The target is a response regulator receiver protein from Verrucomicrobiota. Its binding site is a mostly helical surface on which nonpolar side chains lie among polar and charged ones.

Target sequence: MEHQADPAKQRHVLVVDDNAELALAFREALQLHGYEASVAMNGVQALKIVMQTKVDAILCELTMPQLDGDMFFNTLQRVRPALSRRFIFVTGNAGKPKYEPFLKNSSCPVLYKPVSADNLLITVAGLFTASVDNQTQGTRECSSNESQV

Starting design, a minibinder of 74 residues: SKEELIEEKKRIKRNIKNLKKVLKELEKKLDDDDDDDDDDDDDDDDDDDLRDAVIALKAFIKELQYKLKKLEAQ

Co-folded model of the target and the binder:
């Protein structure tokens, strides 16, 4: 019995969705699979949680009526840049064409409703392995396109 | 179009208002922290992260205010 760091290593996922029933369902699915999970009903509440609590990933409804999903993401890029790279958008199919340029520019994973628990969990787990890819080099994001090998 | 411009101005104003709400609450938390130890801020990494985030939030709000001013000048 040598697990003294498991509680400090548990990943915390914040679910941002103004549909309370759906947000709680995502939270329950995450909790059943070893994540700590919180819910925010809008982007203002989500920002308060992010600024006051350690959050490791965000699952955020793109089409919320209150705070624009792009504005919330853009805010996070400024105040919590590392967290903005562990951000998943959730969207219904109705809003997909309008937000396609934004979603492409964000480079974030996108889950289209209805979201299965398997897809949710695979995508969330991928965020934490994708950070290793990010650490390897910035050239994967084309942040430096210098004509060197 | 004129309607798209009006809607974008309204959207930016609303976002600024919401972000200022968050900023005010976070500044209050920093004020409470500031009561006893402004010389300990470089070894409290959680407090330093919050202070840095508040500075970044203030800068982003100013950026949005500038964007709004530019749109209103059109």
């Amino acid at each position: 019995m040598e697990h003294q760091a498991d509680p400090a290593k548990q990943r915390h996922v914040l679910v941002v969705d103004d549909n309370a029933e759906l947000a709680l369902a995502f939270r329950e699915a995450l909790q059943l699979h070893g994540y700590e999970a919180s819910v925010a009903m809008n982007g203002v509440q989500a920002l308060k949680i992010v600024m006051q609590t350690k959050v490791d990933a965000i699952l955020c409804e793109l089409t919320m009526p209150q705070l624009d999903g792009d504005m919330f993401f853009n805010t996070l890029q400024r105040v919590r840049p590392a967290l903005s790279r562990r951000f998943i958008f959730v969207t219904g199919n109705a809003g997909k064409p309008k937000y396609e340029p934004f979603l492409k520019n964000s480079s974030c994973p996108v889950l289209y409703k209805p979201v299965s628990a398997d897809n949710l969990l695979i995508t969330v787990a991928g965020l934490f392995t994708a950070s290793v890819d990010n650490q390897t080099q910035g050239t994967r994001e084309c942040s430096s396109n210098e004509s060197q090998v | 179009s004129k309607e798209e411009l009006i809607e974008e101005k309204k959207r930016i104003k609303r976002n600024i208002k919401n972000l200022k709400k968050v900023l005010k609450e976070l500044e209050k938390k920093l004020d409470d922290d500031d009561d006893d130890d402004d010389d300990d801020d470089d070894d409290d990494d959680d407090d330093d992260d919050l202070r840095d985030a508040v500075i970044a939030l203030k800068a982003f709000i100013k950026e949005l205010q500038y964007k709004l001013k530019k749109l209103e000048a059109q």

All structures and binding effects described here are predictions from computer-built interfaces, and none has been measured.

The binder meets the site with two helices. On the first, Arg11 forms salt bridges with target Asp68 and Asp70, Asn15 rests against target Leu67 and Met71, and Val22 and Leu26 cover target Val44, Leu47, Lys48 and Met51. On the second, Phe60 lies across target Met71, Asn74, Thr75 and Arg78, while Glu63 pairs with that same arginine. Each round mutates the current lead, the best design so far, which is initially the starting design.

Round 1 introduces Leu57Met and Phe60Glu, and the pair is computed to be unfavorable. Leu57 only grazes target Thr75 and Val79, whereas methionine settles against Leu47 and Thr75. Glu60 gains a salt bridge to target Arg78 but gives up the ring's contacts with Met71 and Asn74. An exposed ion pair may be poor compensation for that packing, although either mutation could be responsible.

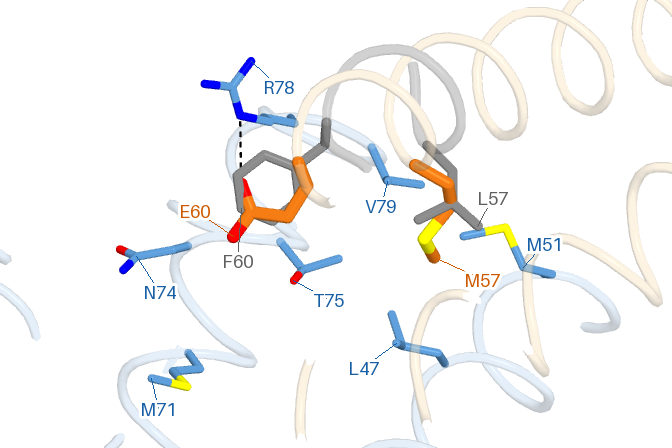
Phe60Glu and Leu57Met near target Leu47, Met71, Thr75 and Arg78, with old side chains in gray, new ones in orange and target residues in blue. Here and below, any dashes link polar atoms that lie close in one sampled model; a bond that most other predictions lack is treated as absent in the text.

Round 2 combines Asn18Trp with Phe60Leu. This variant underperforms in silico. Tryptophan keeps the asparagine's contact with target Val44 and extends to Gln66, but Leu60 reaches only Thr75, losing Met71, Asn74 and Arg78. Leucine is hydrophobic too, so the lost coverage suggests that position 60 benefits from the breadth of a ring.

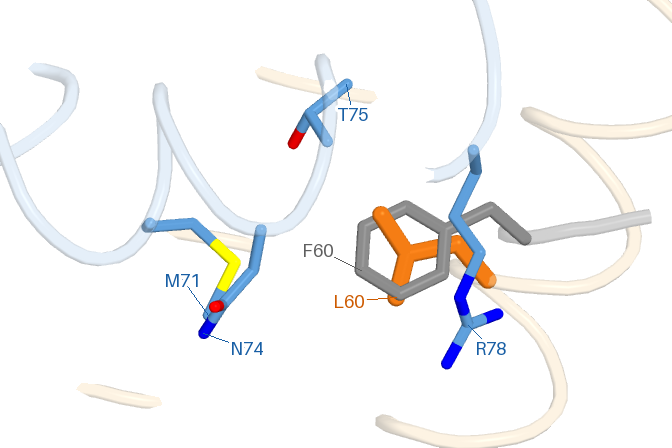
Phe60Leu beside target Met71, Asn74, Thr75 and Arg78.

In round 3, Leu57Ser and Glu63Gln are computed to be strongly unfavorable. The variant cannot be placed reliably on the target, so its contacts are unknown. Glutamine lacks the charge with which Glu63 pairs with target Arg78, and serine replaces a helix-favoring leucine that may support the binder's own core. Either loss could matter.

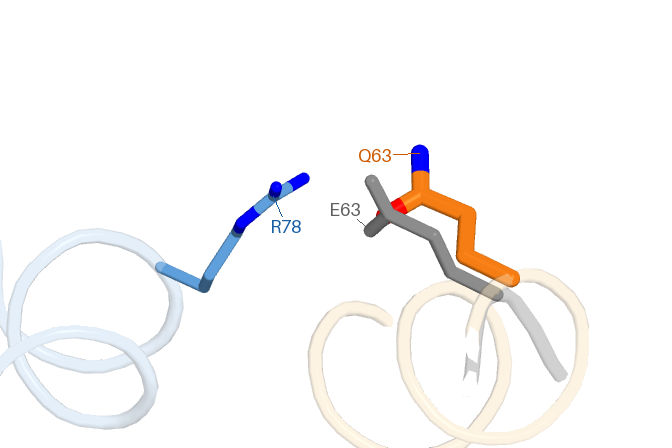
Glu63Gln near target Arg78, with the variant overlaid on the earlier design's pose.

Round 4 brings Asn18Gly and Lys29Arg, which together outperform the starting design in silico by a wide margin. Glycine retains only a faint touch on target Val44 and Gln66. Arg29 trades the lysine's packing against target Gln52 for a hydrogen bond to the backbone of Met51. Elsewhere, binder Asn15 gains a hydrogen bond to the backbone of target Asp68, and binder Lys21 gains one to Gln66. Removing the side chain at 18 may let the first helix seat better, despite glycine's usual cost to helix stability, but the two mutations are not tested separately. Both carry forward in the current lead.

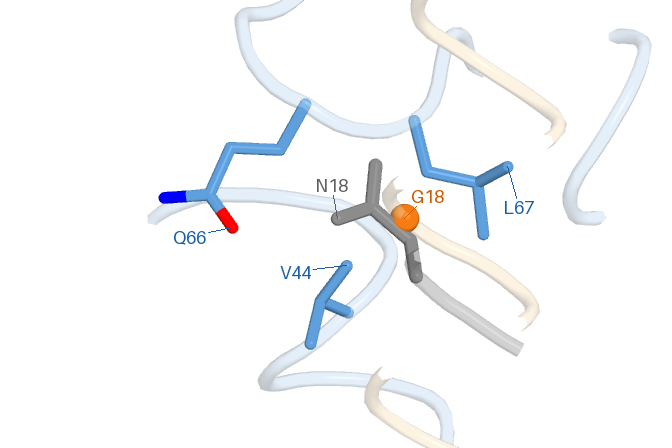
Asn18Gly opposite target Val44, Gln66 and Leu67.

With Arg29Tyr and Asp49Glu, round 5 underperforms severely in silico. Tyr29 packs against and hydrogen bonds to target Gln52, replacing the bond to the Met51 backbone. On the second helix, Asp49 forms a salt bridge with target Arg80, which the longer glutamate hardly touches. Binder Glu25 also loses its salt bridge to target Lys48. Keeping a charge evidently does not guarantee keeping its pairing.

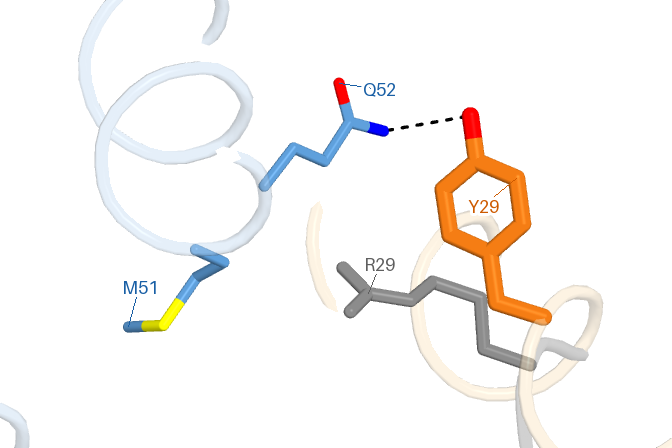
Arg29Tyr beside target Met51 and Gln52.

Round 6 tests Ile12Leu and Leu26Glu, a combination computed to be about neutral. Position 12 goes from having no stable contact to brushing target Met71. Glu26 still lies against target Met51, presumably through its methylene groups, and adds a hydrogen bond to Gln52. Binder Arg29 loses its bond to the Met51 backbone, so gains and losses may cancel. The current lead is retained.

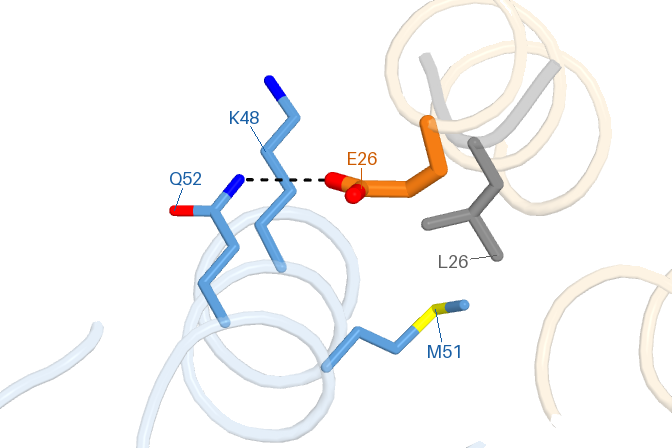
Leu26Glu among target Lys48, Met51 and Gln52.

Asp40Ser and Asp46Glu, in round 7, make little difference in silico. Position 40 is in the binder's acidic loop and position 46 in its second helix, and neither holds a lasting target contact before or after. The salt bridge from binder Glu25 to target Lys48 disappears without evident cost, so its loss is unlikely to explain round 5 by itself. Neither mutation is kept.

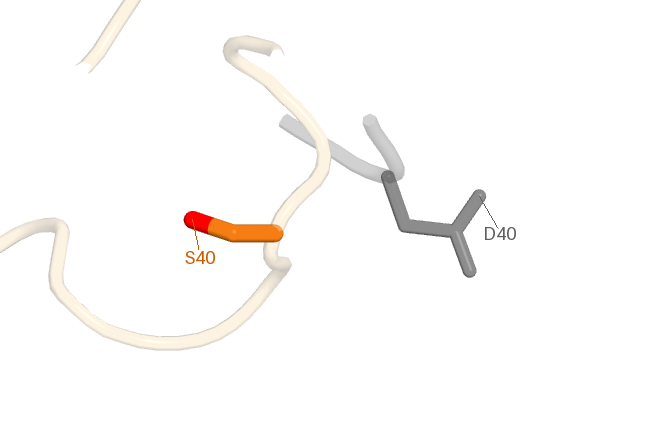
Asp40Ser, with the old binder overlaid on the new pose and no target residue near enough to draw.

Round 8 pairs Ala53Val with Phe60Tyr, and the result is computed to be favorable. In the current lead Ala53 touches target Val79, and the larger valine spans both Val79 and Met51. Tyr60 keeps a ring against target Asn74, Thr75 and Arg78, and adds a hydrogen bond to Asn74 while losing contact with Met71. Filling a nonpolar gap and giving the ring a polar partner are both plausible sources of the gain. The variant becomes the current lead.

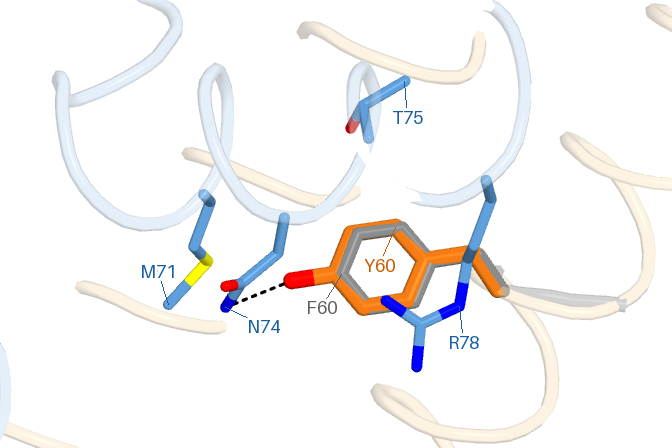
Phe60Tyr against target Met71, Asn74, Thr75 and Arg78.

In round 9, Arg11Lys with Tyr60His falls far short of the current lead in silico. Arg11 bridges target Asp68 and Asp70, despite lying near the like charge of Lys98. Lysine still touches Asp68 but forms a salt bridge only with Asp70. The smaller His60 keeps target Thr75 and Arg78, hydrogen bonding to the threonine, but loses Asn74. Binder Asn15 also loses packing on target Asp68, and binder Lys21 its bond to Gln66, so the disturbance involves both helices.

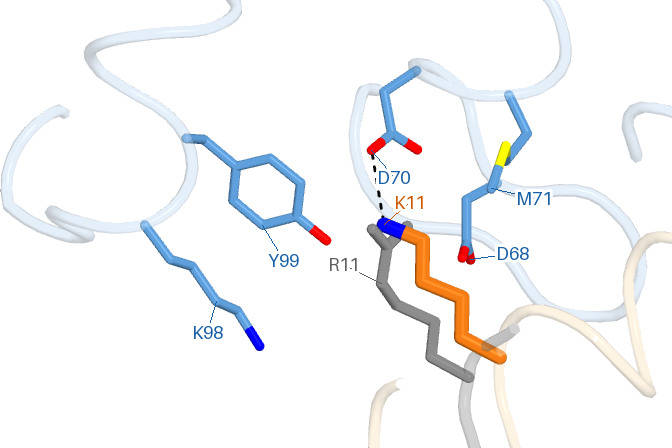
Arg11Lys near target Asp68, Asp70 and Lys98.

Round 10 makes Arg14Lys and Leu26Glu, with essentially no computed change. Lys14 preserves the arginine's salt bridge to target Asp68, while adding contact with Gln66 and a hydrogen bond to the backbone of Met64. Glu26 again takes over the leucine's packing on target Met51. Both positions appear to tolerate these substitutions, and the current lead stands.

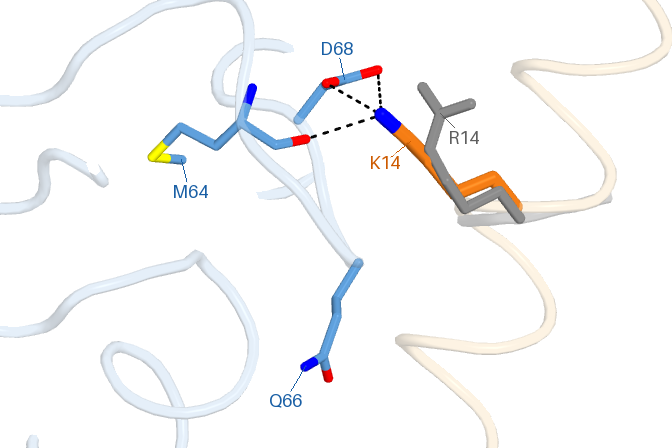
Arg14Lys beside target Met64, Gln66 and Asp68.

Round 11 joins Arg11Lys to Ile12Leu and is computed to be highly unfavorable. Leu12, like isoleucine, merely skims target Met71. Lys11 this time keeps the salt bridges to target Asp68 and Asp70, yet the binder loses Asn15 packing on Asp68 and the hydrogen bonds from Lys21 to Gln66 and Tyr60 to Asn74. Since Ile12Leu was part of a neutral pair in round 6, Arg11Lys is the likelier cause. Arginine's broad, flat guanidinium group may hold the interface in a geometry that lysine's compact amine cannot.

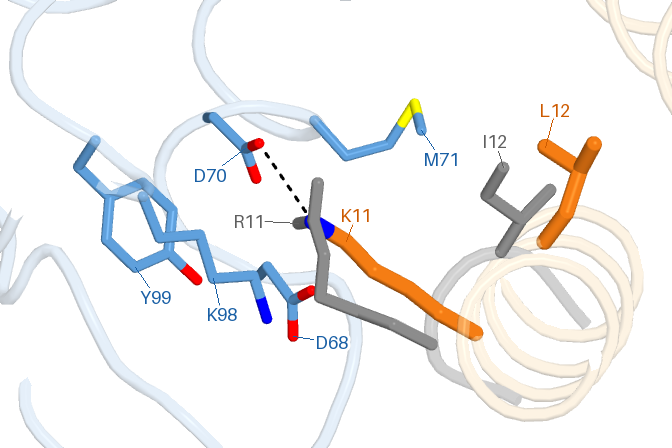
Arg11Lys and Ile12Leu facing target Asp68, Asp70 and Met71.

Arg11Lys and Val53Met make up round 12, which underperforms markedly in silico. Met53 retains the valine's contacts with target Met51 and Val79 and reaches Arg80 as well. Lys11 lacks the salt bridge to target Asp68, and binder Asn15 again loses packing there. A large penalty has now accompanied Arg11Lys with three different partners, which points to the lysine and leaves the methionine's own effect uncertain.

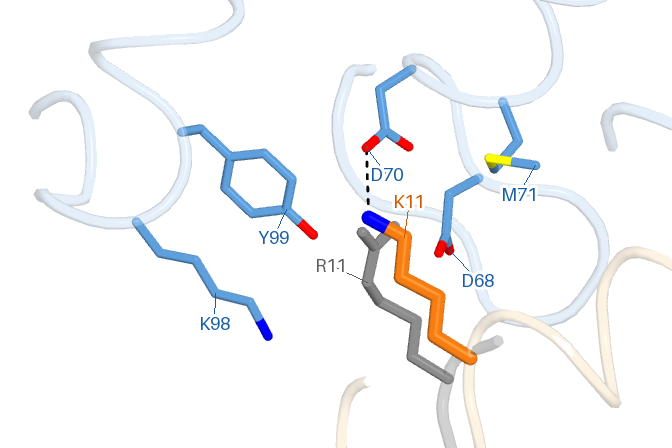
Arg11Lys opposite target Asp68, Asp70 and Met71.

For round 13 the mutations are Arg11Tyr and Asn15Lys, and the computed effect is strongly unfavorable. No dependable binding pose emerges. In the current lead, Asn15 nestles against target Leu67, Asp68 and Met71, hydrogen bonding to both the side chain and the backbone of Asp68. A long lysine probably cannot reproduce this close fit, and tyrosine at 11 offers the target's aspartates no positive charge.

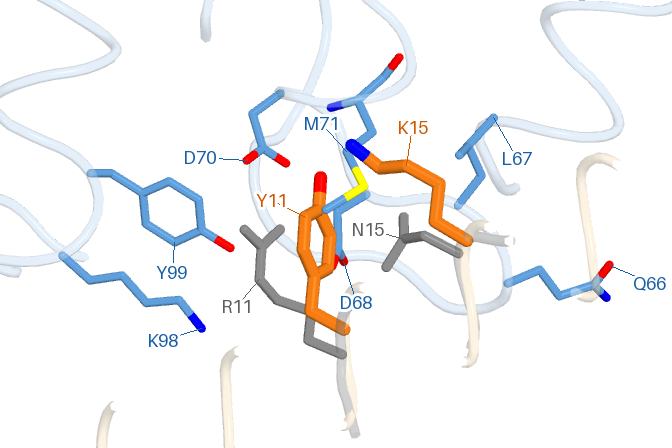
Asn15Lys and Arg11Tyr near target Leu67, Asp68, Asp70 and Met71, with the variant overlaid on the earlier design's pose.

Round 14, with Arg14Met and Leu57Phe, underperforms in silico. Met14 lies against target Pro65 and Gln66 but cannot form the salt bridge to Asp68 that arginine and lysine both make. Phe57 turns a slight contact with target Thr75 into packing on Leu47, Thr75 and Val79, while binder Tyr60 loses its own contact with Thr75. Lost charge, crowding by the new ring, or both could account for the decline.

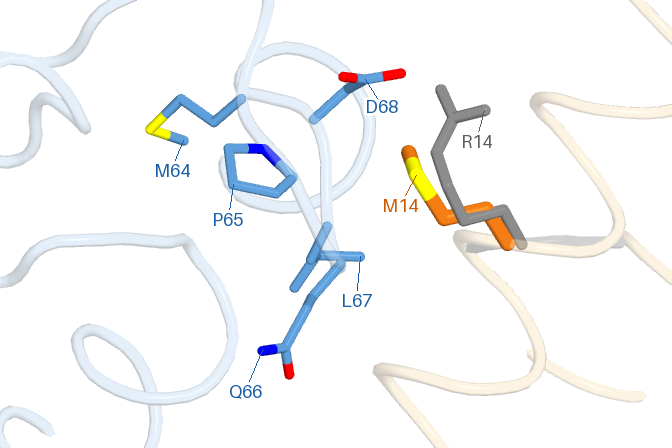
Arg14Met beside target Pro65, Gln66 and Asp68.

The mutations of round 15, Arg11His and Leu19Phe, are computed to be very unfavorable. The variant has no well-defined placement, so any explanation is tentative. Histidine is shorter than arginine and mostly uncharged at neutral pH, making it a poor partner for target Asp68 and Asp70. Phenylalanine may also be too bulky where Leu19 meets target Leu67.

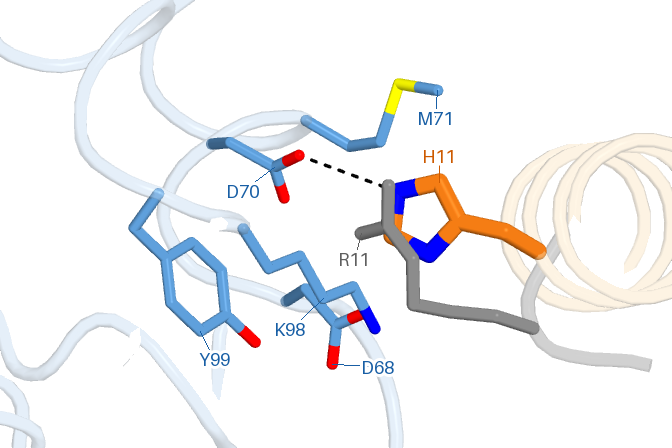
Arg11His near target Asp68, Asp70 and Lys98.

Round 16 introduces Ile12Met and Leu26Tyr, and the variant underperforms the current lead in silico. Met12 loses the isoleucine's marginal contact with target Met71. Tyr26 maintains packing on target Met51 and adds a hydrogen bond to the backbone of Leu47. These contacts do not readily explain the decline.

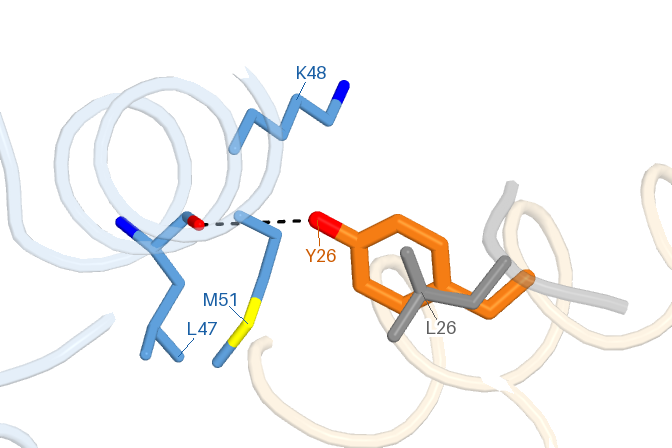
Leu26Tyr beside target Leu47, Lys48 and Met51.

In round 17, Arg11Trp and Val22Gly underperform by a large margin in silico. Trp11 packs against target Asp70 and Met71 but forms no salt bridges. Gly22 withdraws most of the valine's contact with target Val44 and Leu47, and binder Tyr60 loses its hydrogen bond to Asn74. Binder Leu19 and Tyr60 gain contact with target Met71, which apparently cannot offset these losses.

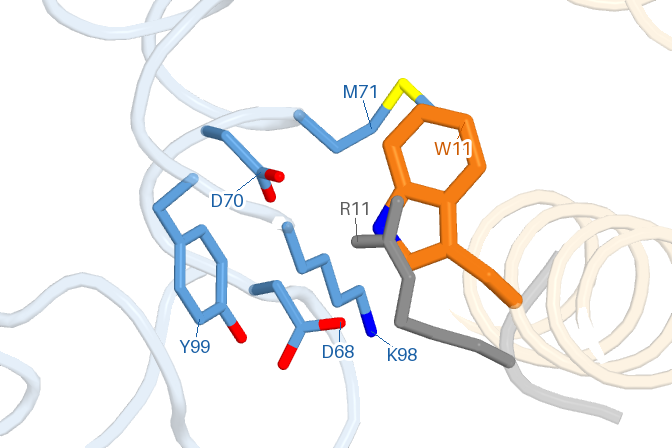
Arg11Trp against target Asp68, Asp70 and Met71.

The best design overall is the round 8 variant, carrying Asn18Gly, Lys29Arg, Ala53Val and Phe60Tyr. It far outperforms the starting design in silico, and its interface is predicted with confidence.

Final sequence: SKEELIEEKKRIKRNIKGLKKVLKELEKRLDDDDDDDDDDDDDDDDDDDLRDVVIALKAYIKELQYKLKKLEAQ

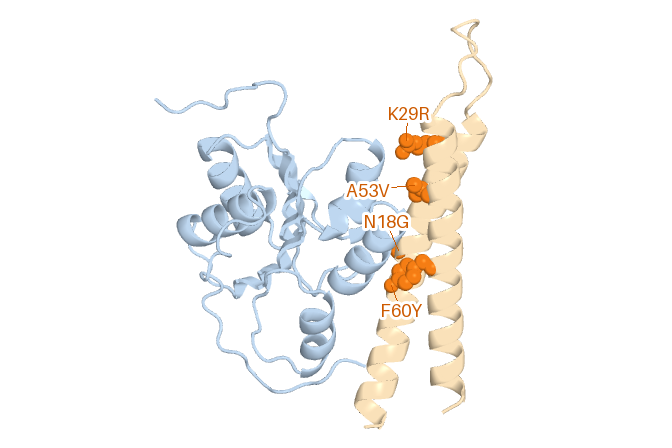
The final complex, with the target in pale blue, the binder in pale orange and side chains that differ from the start as orange spheres.

Against this target, the predictions most consistently favor arginine at binder position 11, facing target Asp68 and Asp70. Every variant that replaces it, even with lysine, fares far worse, although each also carries another mutation. Around the same acidic patch, they favor a positive residue at 14, either arginine or lysine, and the compact hydrogen-bonding Asn15, with Lys21 reaching target Gln66. Glycine at 18 and arginine at 29 are favored as a pair.

The preferred nonpolar contacts come from modest side chains: binder Leu19 on target Leu67, Val22 on Val44 and Leu47, Val53 on Met51 and Val79, and Leu64 on Met71. Position 26 covers target Met51 with either leucine or glutamate. Position 60 does best with a broad ring across target Asn74, Thr75 and Arg78, with tyrosine favored in combination with Val53. On either side, binder Asp49 and Glu63 pair with target Arg80 and Arg78.

The predictions argue against shrinking the ring at 60, removing the side chain at 22, or disturbing these ion pairs. They also give no support to large aromatics at 18, 19, 26, 29 or 57, where added contacts, when they appear, do not yield a better design.